The target is Coiled-coil-helix-coiled-coil-helix domain-containing protein 7, from Neoptera.

Target sequence: MAKLSNPNAARLNPCLKEQEQSYECLNKNGFDHEKCEKYFDNYNTCKKFWGQVSRNRRSKGIQPYLPDVEEREKIKAEYFKNVMDN

Starting antibody Fv, with heavy chain (HC) and light chain (LC) each numbered sequentially: VH: QVQLVQSGAEVKKPGASVKVSCKASGYTSTRYSIHWVRQAPGQGLEWMGETHTYLGFITYNEKFKGKATMTRDTSTSTAYMELSSLRSEDTAVYYCTISKDYRDYLDYWGQGTLVTVSS VL: DIVMTQTPLSLSVTPGQPASISCRSSQSLVDFFGRLHIEWYLQKPGQSPKLLIYKASNRSSGVPDRFSGSGSGTGFTLKISRVEAEDVGVYYCFQHFDDLSTFGGGTKLEIK

A model of the two together, with the target as the first chain:
Amino acid sequence: MAKLSNPNAARLNPCLKEQEQSYECLNKNGFDHEKCEKYFDNYNTCKKFWGQVSRNRRSKGIQPYLPDVEEREKIKAEYFKNVMDN
Amino acid sequence: QVQLVQSGAEVKKPGASVKVSCKASGYTSTRYSIHWVRQAPGQGLEWMGETHTYLGFITYNEKFKGKATMTRDTSTSTAYMELSSLRSEDTAVYYCTISKDYRDYLDYWGQGTLVTVSS
Amino acid sequence: DIVMTQTPLSLSVTPGQPASISCRSSQSLVDFFGRLHIEWYLQKPGQSPKLLIYKASNRSSGVPDRFSGSGSGTGFTLKISRVEAEDVGVYYCFQHFDDLSTFGGGTKLEIK
Repeated sequence: MAKLSNPNAARLNPCLKEQEQSYECLNKNGFDHEKCEKYFDNYNTCKKFWGQVSRNRRSKGIQPYLPDVEEREKIKAEYFKNVMDN
Repeated sequence: QVQLVQSGAEVKKPGASVKVSCKASGYTSTRYSIHWVRQAPGQGLEWMGETHTYLGFITYNEKFKGKATMTRDTSTSTAYMELSSLRSEDTAVYYCTISKDYRDYLDYWGQGTLVTVSS
Repeated sequence: DIVMTQTPLSLSVTPGQPASISCRSSQSLVDFFGRLHIEWYLQKPGQSPKLLIYKASNRSSGVPDRFSGSGSGTGFTLKISRVEAEDVGVYYCFQHFDDLSTFGGGTKLEIK
């Protein structure tokens, strides 16, 4: 059965997909954490990225500090554009 | 064998700037984060910031925002840290270090670069 | 910022005796999957720091088994079961739980 998605969960957790991918790995592998370390690392990287974004917005007084869902893809694209241009 | 080789020691006057380089060799993966760590004479280690090479974001310790600028040249596998408006309290050894596979373990360390700021 | 408080600031140990170094974080370092985001580093005199212990309790490659790490939540301990002369240096705990990483103040280990 497919589970119903919760749009409020995505609003509060910008790394919901990465978290779900980590649980999918655990379920497929009998909760063997060692087999899923790469997914946990990906979740951690995602959390650090949005933590850095939120802190920068706080320092500039831009609310909400965690960007709204519809802004997130634009913000990610801007960072990738800067890496590619440099 | 992975090596991080940093540029040589620098002596600067207050108000000048300095750019420390860190060249990676023997490491073929592009999956890593670059960290910079400061150690003032007789003091402990102080984390300055991180560059995440895949996503391109840079995170600075608030203490060093406006003081340090972290850049890199991917074609030469070289990272740079520039310190501006140098003051005597910027005298320190500056280390570059790499976290392989974004695990945030600081696996490989450069030899350190002593920057001395004196009049 | 997460504050890392190390104790003691220094200790002097007779060779062959045990040593224990503590690190306390201002907030929990446990991630959503139960992993601890704390490492221990040793900086020997005149050298760059080297990784000893990762994820609180795992020895890095080449680290002798007399080194062990433990802890949970906000309290962490590095133990040396039998101190040797080569263990002299400064030990640092390091957290990378959020996007801002922090070192502890360091613990200097000397031989009596």

All structures and outcomes here come from computed predictions, and none has been measured.

## Candidate 1: LC 32 and 33

In CDR-L1, LC F32 rests against target Q19 and Y23, and LC F33 against target S22, F40 and Y43. What happens with LC F32R and LC F33G?

The candidate ranks far worse than its parent, the starting design, and cannot be placed on the target with confidence. Removing two rings from a largely aromatic patch probably costs too much packing.

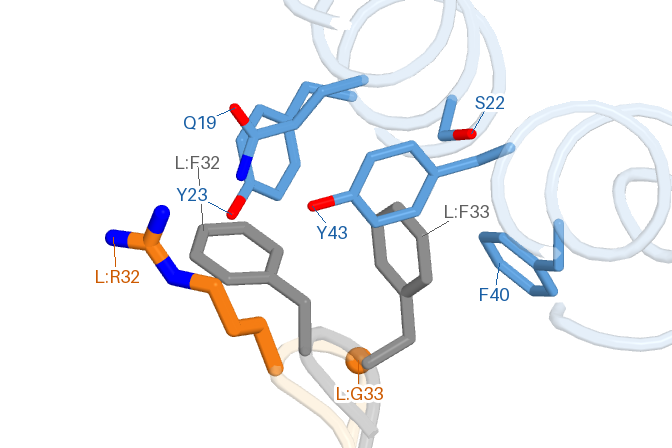
LC F32R and F33G by target Y23, F40 and Y43, with old side chains gray, new ones orange and target residues blue. Here and below, any dashes link polar atoms that lie close in one sampled model; the description keeps to bonds found in a majority of the models.

## Candidate 2: LC 98 and 100

In CDR-L3, LC D98 grazes target K48 and LC L100 leans on target R55. Do LC D98E and LC L100S make a difference?

The prediction hardly moves, and the parent stays. The longer LC E98 forms a salt bridge with target K47, while LC S100 has no lasting contact. The gain may offset the loss, or both may be minor.

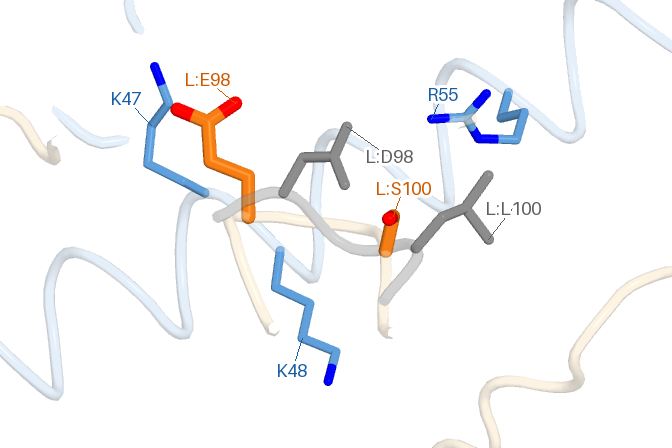
LC D98E and L100S with target K47, K48 and R55.

## Candidate 3: LC 35 and 98

LC R35 in CDR-L1 forms salt bridges with target E37 and D41, lies against target F40 and hydrogen-bonds to its backbone. How does LC R35V fare alongside LC D98Y, at the position grazing target K48?

The pair scores far below the parent and is dropped. No reliable binding geometry emerges. Valine lacks the reach and charge to engage those acids, a plausible cause, though the bulky tyrosine may contribute.

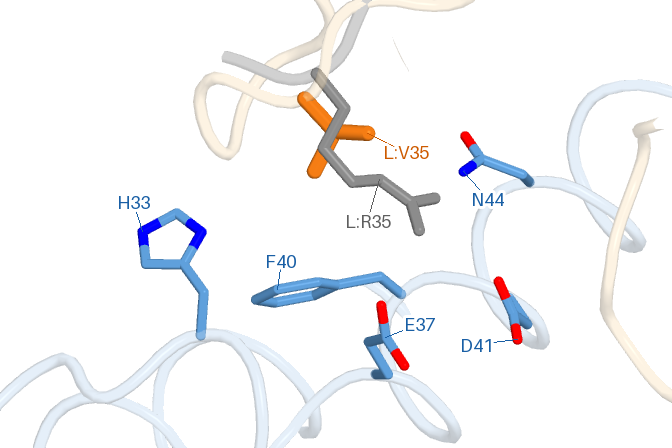
LC R35V with target E37, F40 and D41.

## Candidate 4: LC 32 and 99

LC D99 in CDR-L3 touches target K48, G51 and Q52 and pairs with the charge of target R55. What follows from LC D99Q, with LC F32Y on the ring facing target Q19 and Y23?

The substitutions are predicted to be harmless, but are not kept. LC Y32 retains the ring's partners, and LC Q99 hydrogen-bonds to target R55 and the K48 backbone. A neutral amide seems able to stand in for the acid.

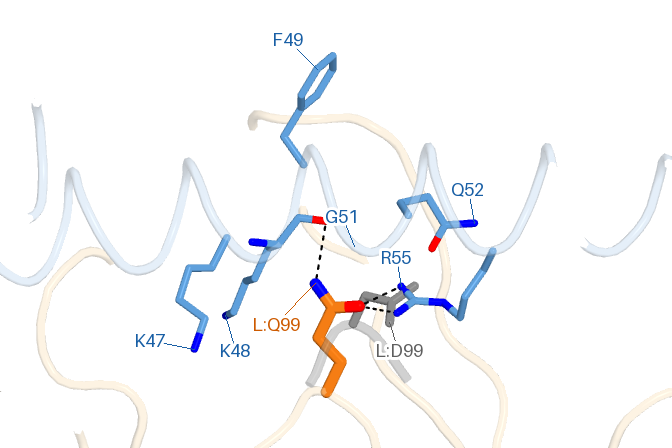
LC D99Q with target K48, G51, Q52 and R55.

## Candidate 5: HC 55 and LC 33

HC L55 in CDR-H2 sits against target F49 and F80, and LC F33 against target S22, F40 and Y43. What if one gains a ring and the other loses one, through HC L55Y and LC F33L?

The candidate ranks level with the parent, which remains. HC Y55 meets target T45 and F80, and LC L33 meets target Y23 and F40, so hydrophobic bulk may matter more than exact shape. LC R35 also loses both salt bridges, suggesting that they are not always essential.

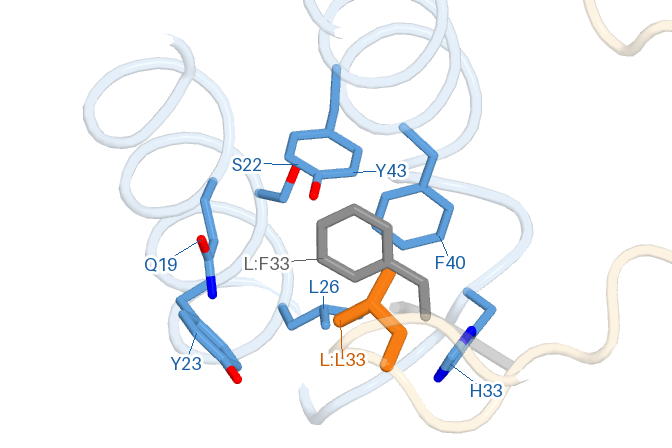
LC F33L with target S22, Y23, F40 and Y43.

## Candidate 6: HC 57 and LC 35

HC F57 in CDR-H2 contacts target F49 and Y79, while LC R35 engages target E37, F40 and D41. Where do HC F57P and LC R35L leave the design?

It comes out behind in the prediction and is discarded. Its placement is uncertain, so the cause could be the missing ring, proline's constraint on the loop or the lost charge.

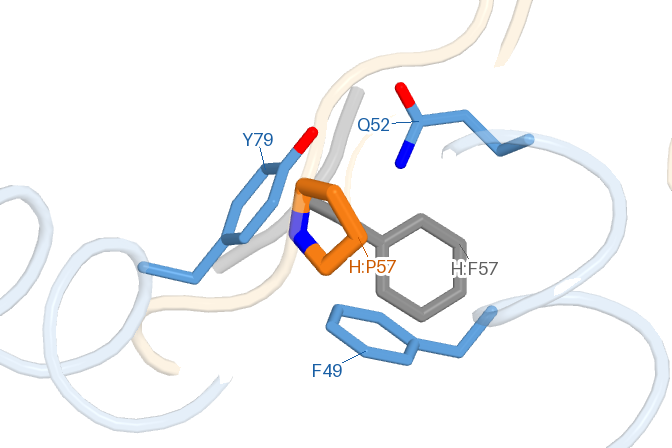
HC F57P, laid onto the parent's pose, with target F49, Q52 and Y79.

## Candidate 7: HC 55 and LC 100

HC L55I reshapes the side chain touching target F49 and F80, and LC L100G removes the one touching target R55. Does the ranking change?

It stays about the same, and neither is adopted. HC I55 keeps both partners and adds target Y79, while LC G100 makes no consistent contact. As in candidate 2, LC L100 looks dispensable.

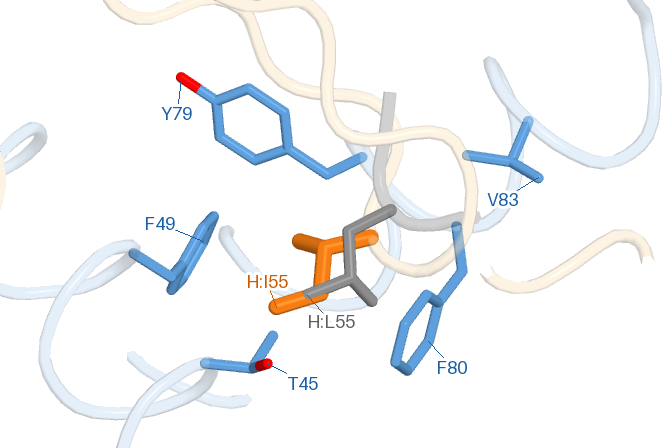
HC L55I with target F49, Y79 and F80.

## Candidate 8: HC 59 and LC 99

HC T59 in CDR-H2 touches target Q52, as does LC D99, the salt-bridge partner of target R55. What do HC T59L and LC D99N do?

The modelled interaction is essentially unchanged, so the parent stands. HC L59 still meets target Q52, and LC N99 hydrogen-bonds to the backbone of target K48. Again, the charge at LC 99 appears optional.

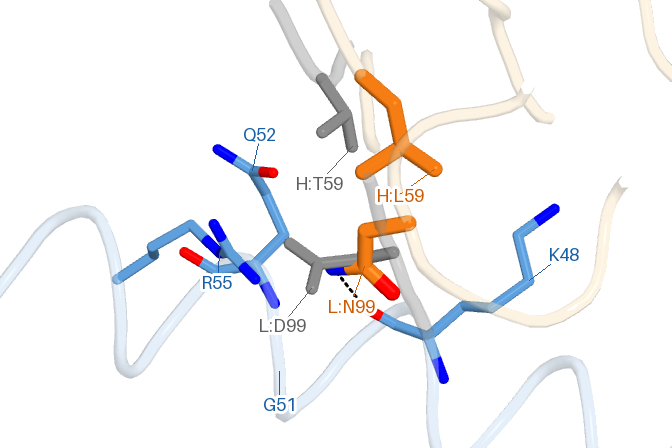
LC D99N and HC T59L with target K48, Q52 and R55.

## Candidate 9: LC 34 and 99

LC G34 in CDR-L1 has no regular partner, whereas LC D99 lies along target K48, G51, Q52 and R55. What comes of enlarging both with LC G34R and LC D99Y?

The modelled interaction gets stronger, and this candidate becomes the parent. LC Y99 lies against that same stretch and hydrogen-bonds to target R55, while HC T59 and the HC I58 backbone gain hydrogen bonds to target Q52. Tyrosine's broad ring and polar tip may suit this helix surface. LC R34 finds no steady partner, but an indirect contribution cannot be excluded.

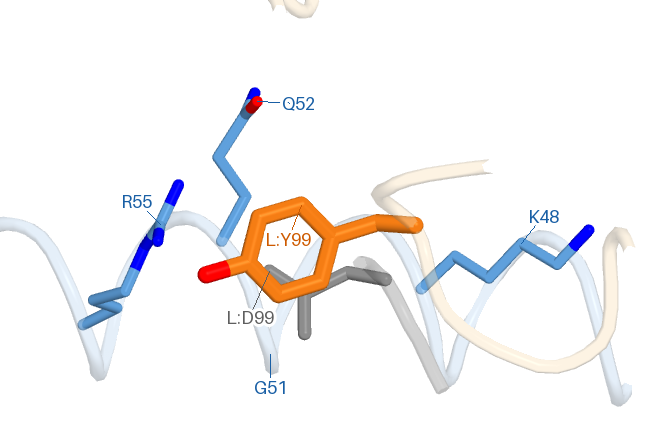
LC D99Y with target K48, G51, Q52 and R55.

## Candidate 10: HC 54 and LC 32

In the new parent, HC Y54 in CDR-H2 makes no stable contact, and LC F32 touches target Q19, Y23 and Y43. How do HC Y54A and LC F32D compare?

They score on a par with the parent and are left out. HC A54 remains unengaged, while LC D32 hydrogen-bonds to target Y43 and forms a salt bridge with target K47. These polar contacts may compensate for the lost ring.

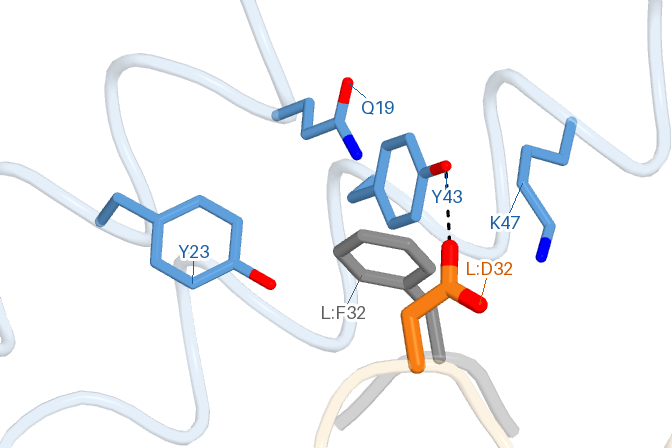
LC F32D with target Q19, Y23, Y43 and K47.

## Candidate 11: HC 102 and LC 58

HC Y102 in CDR-H3 only brushes target D41 and T45, and LC N58 in CDR-L2 has no steady partner. What is the effect of HC Y102S with LC N58R?

The pair is predicted to be helpful and is carried forward into the parent. The antibody shifts, with HC S102 hydrogen-bonding to target T45 and LC R58 forming a salt bridge with target E37, although the recently gained hydrogen bonds to target Q52 disappear. A better-fitting small side chain, added charge pairing or both could be responsible.

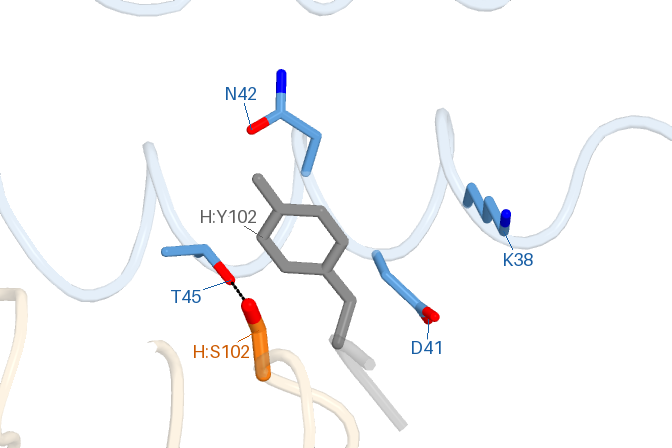
HC Y102S with target D41, N42 and T45.

## Candidate 12: HC 57 and 101

HC F57 now contacts target F49, Q52 and Y79, and HC D101 in CDR-H3 just reaches target D41. How does leucine at both, HC F57L and HC D101L, perform?

It ranks far worse, so the parent is retained. In a shifted pose, HC L57 keeps the old partners, and HC L101 meets target D41 and makes a backbone hydrogen bond to target N44. However, the hydrogen bonds from HC S102 to target T45 and LC D31 to target N44 vanish. A greasy side chain may disrupt this polar region.

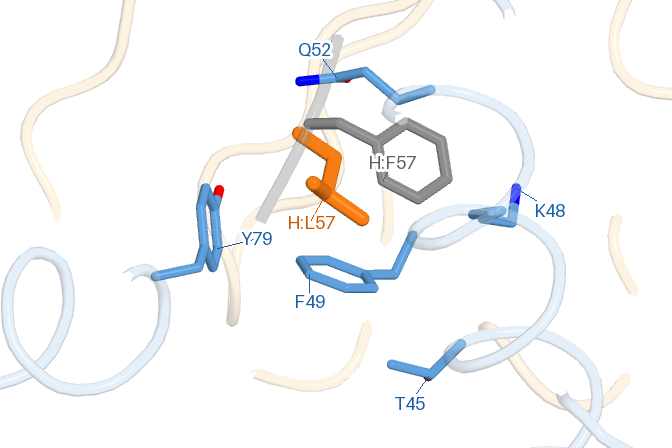
HC F57L with target F49, Q52 and Y79, the parent laid onto the new pose.

## Candidate 13: HC 101 and 104

HC D104 in CDR-H3 forms a salt bridge with target K48. What if HC D101L, beside target D41, is instead paired with HC D104S?

This too falls far behind and is rejected. The pose shifts, HC S104 only skims target N44 and K48, and the same HC S102 and LC D31 hydrogen bonds are lost. The repetition casts suspicion on HC D101L, although it is never tested alone.

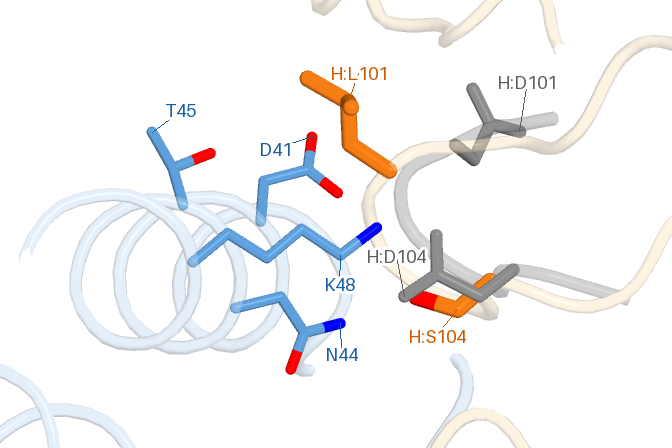
HC D101L and D104S with target D41, N44 and K48, the parent laid onto the new pose.

## Candidate 14: LC 31 and 33

In CDR-L1, LC D31 hydrogen-bonds to target N44, and LC F33 nestles among target S22, Y23, F40 and Y43. What results from LC D31E and LC F33Y?

The modelled interaction gets much weaker, and the parent stays. LC E31 pairs with target K47 instead, LC Y33 leaves target S22 and Y23, and HC S102 loses its bond to target T45. Even small additions seem able to unsettle this loop's fit.

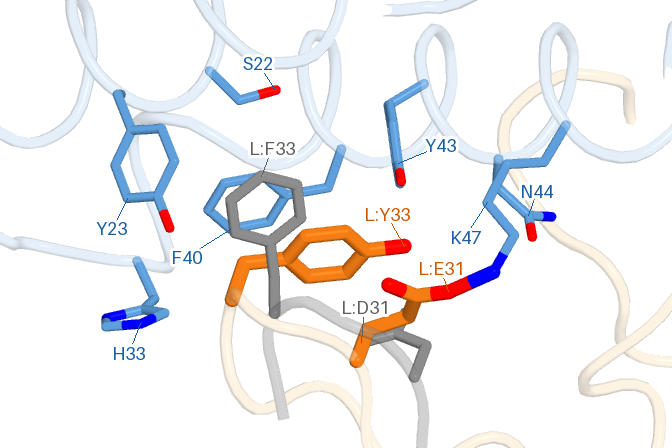
LC D31E and F33Y with target F40, Y43, N44 and K47.

## Candidate 15: HC 31 and 56

HC R31 in CDR-H1 lightly touches target N42 and T45, and HC G56 in CDR-H2 skirts target Y79, N82 and V83. How do HC R31S and HC G56M rank?

They score below the parent and are set aside. HC S31 has no steady contact, while HC M56 reaches target F80, V83 and M84. That new packing may come at the centre's expense, since HC H52 and HC L55 leave target K48 and the HC S102 bond to target T45 breaks.

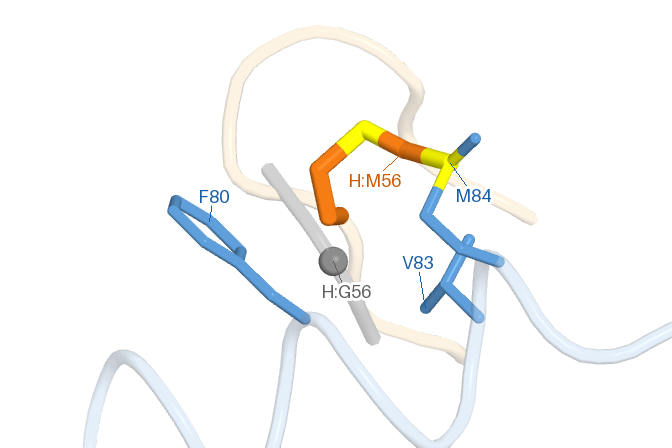
HC G56M with target F80, V83 and M84, the parent laid onto the new pose.

## Candidate 16: HC 55 and LC 35

HC L55 now lies against target T45, K48 and F49, and LC R35 still bridges target E37 and D41. What do HC L55W and LC R35M bring?

Together they are predicted to be harmful. HC W55 spreads over target E18, T45, C46 and F49, while HC F57 loses target Q52 and Y79. LC M35 touches both acids but cannot form salt bridges. Crowding by tryptophan and the missing charge are both plausible causes.

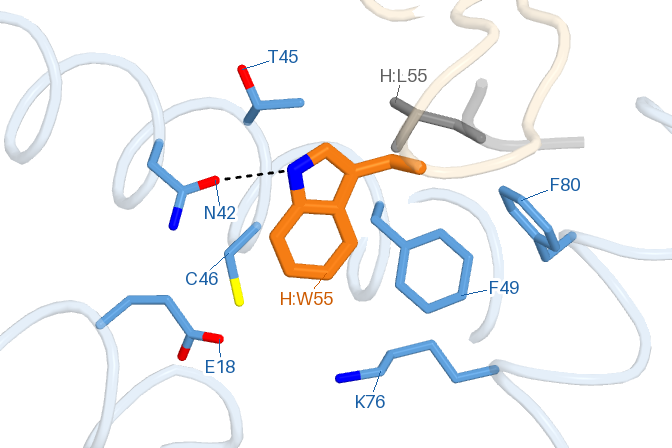
HC L55W with target E18, T45, C46 and F49.

## The resulting design

Candidate 11 is the best overall, carrying HC Y102S, LC G34R, LC N58R and LC D99Y. It ranks far better than the starting design, with a moderately confident predicted interface.

Final sequence: VH: QVQLVQSGAEVKKPGASVKVSCKASGYTSTRYSIHWVRQAPGQGLEWMGETHTYLGFITYNEKFKGKATMTRDTSTSTAYMELSSLRSEDTAVYYCTISKDSRDYLDYWGQGTLVTVSS VL: DIVMTQTPLSLSVTPGQPASISCRSSQSLVDFFRRLHIEWYLQKPGQSPKLLIYKASRRSSGVPDRFSGSGSGTGFTLKISRVEAEDVGVYYCFQHFDYLSTFGGGTKLEIK

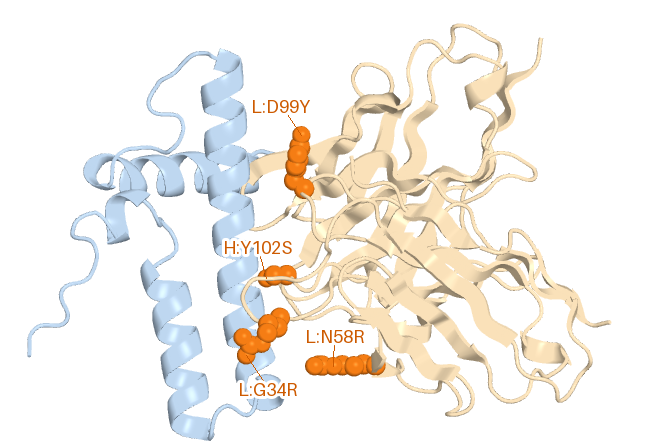
The final complex, with the target pale blue, the binder pale orange and side chains that differ from the start as orange spheres.

Because substitutions always come in pairs, preferences at single positions remain inferences. The predictions favor hydrophobic packing at two sites: LC F33 against target Y23, F40 and Y43, and HC L55 and HC F57 around target F49. Leucine is tolerated at LC 33, as are isoleucine and tyrosine at HC 55. Tyrosine at LC 99 appears to suit target R55, while LC 100 seems permissive.

Between those sites, the predictions favor matched polar chemistry: positive LC R35, K55 and R58 near target E37 and D41, acidic HC D104 opposite target K48, and short hydrogen-bonding side chains at LC 31 and HC 102 for target N44 and T45. They argue against stripping both CDR-L1 rings, lengthening LC 31 and 33 together, replacing HC F57, or putting hydrophobic residues at LC 35 or HC 101. Extra contacts at the edge appear to be a poor trade when they disturb this polar centre.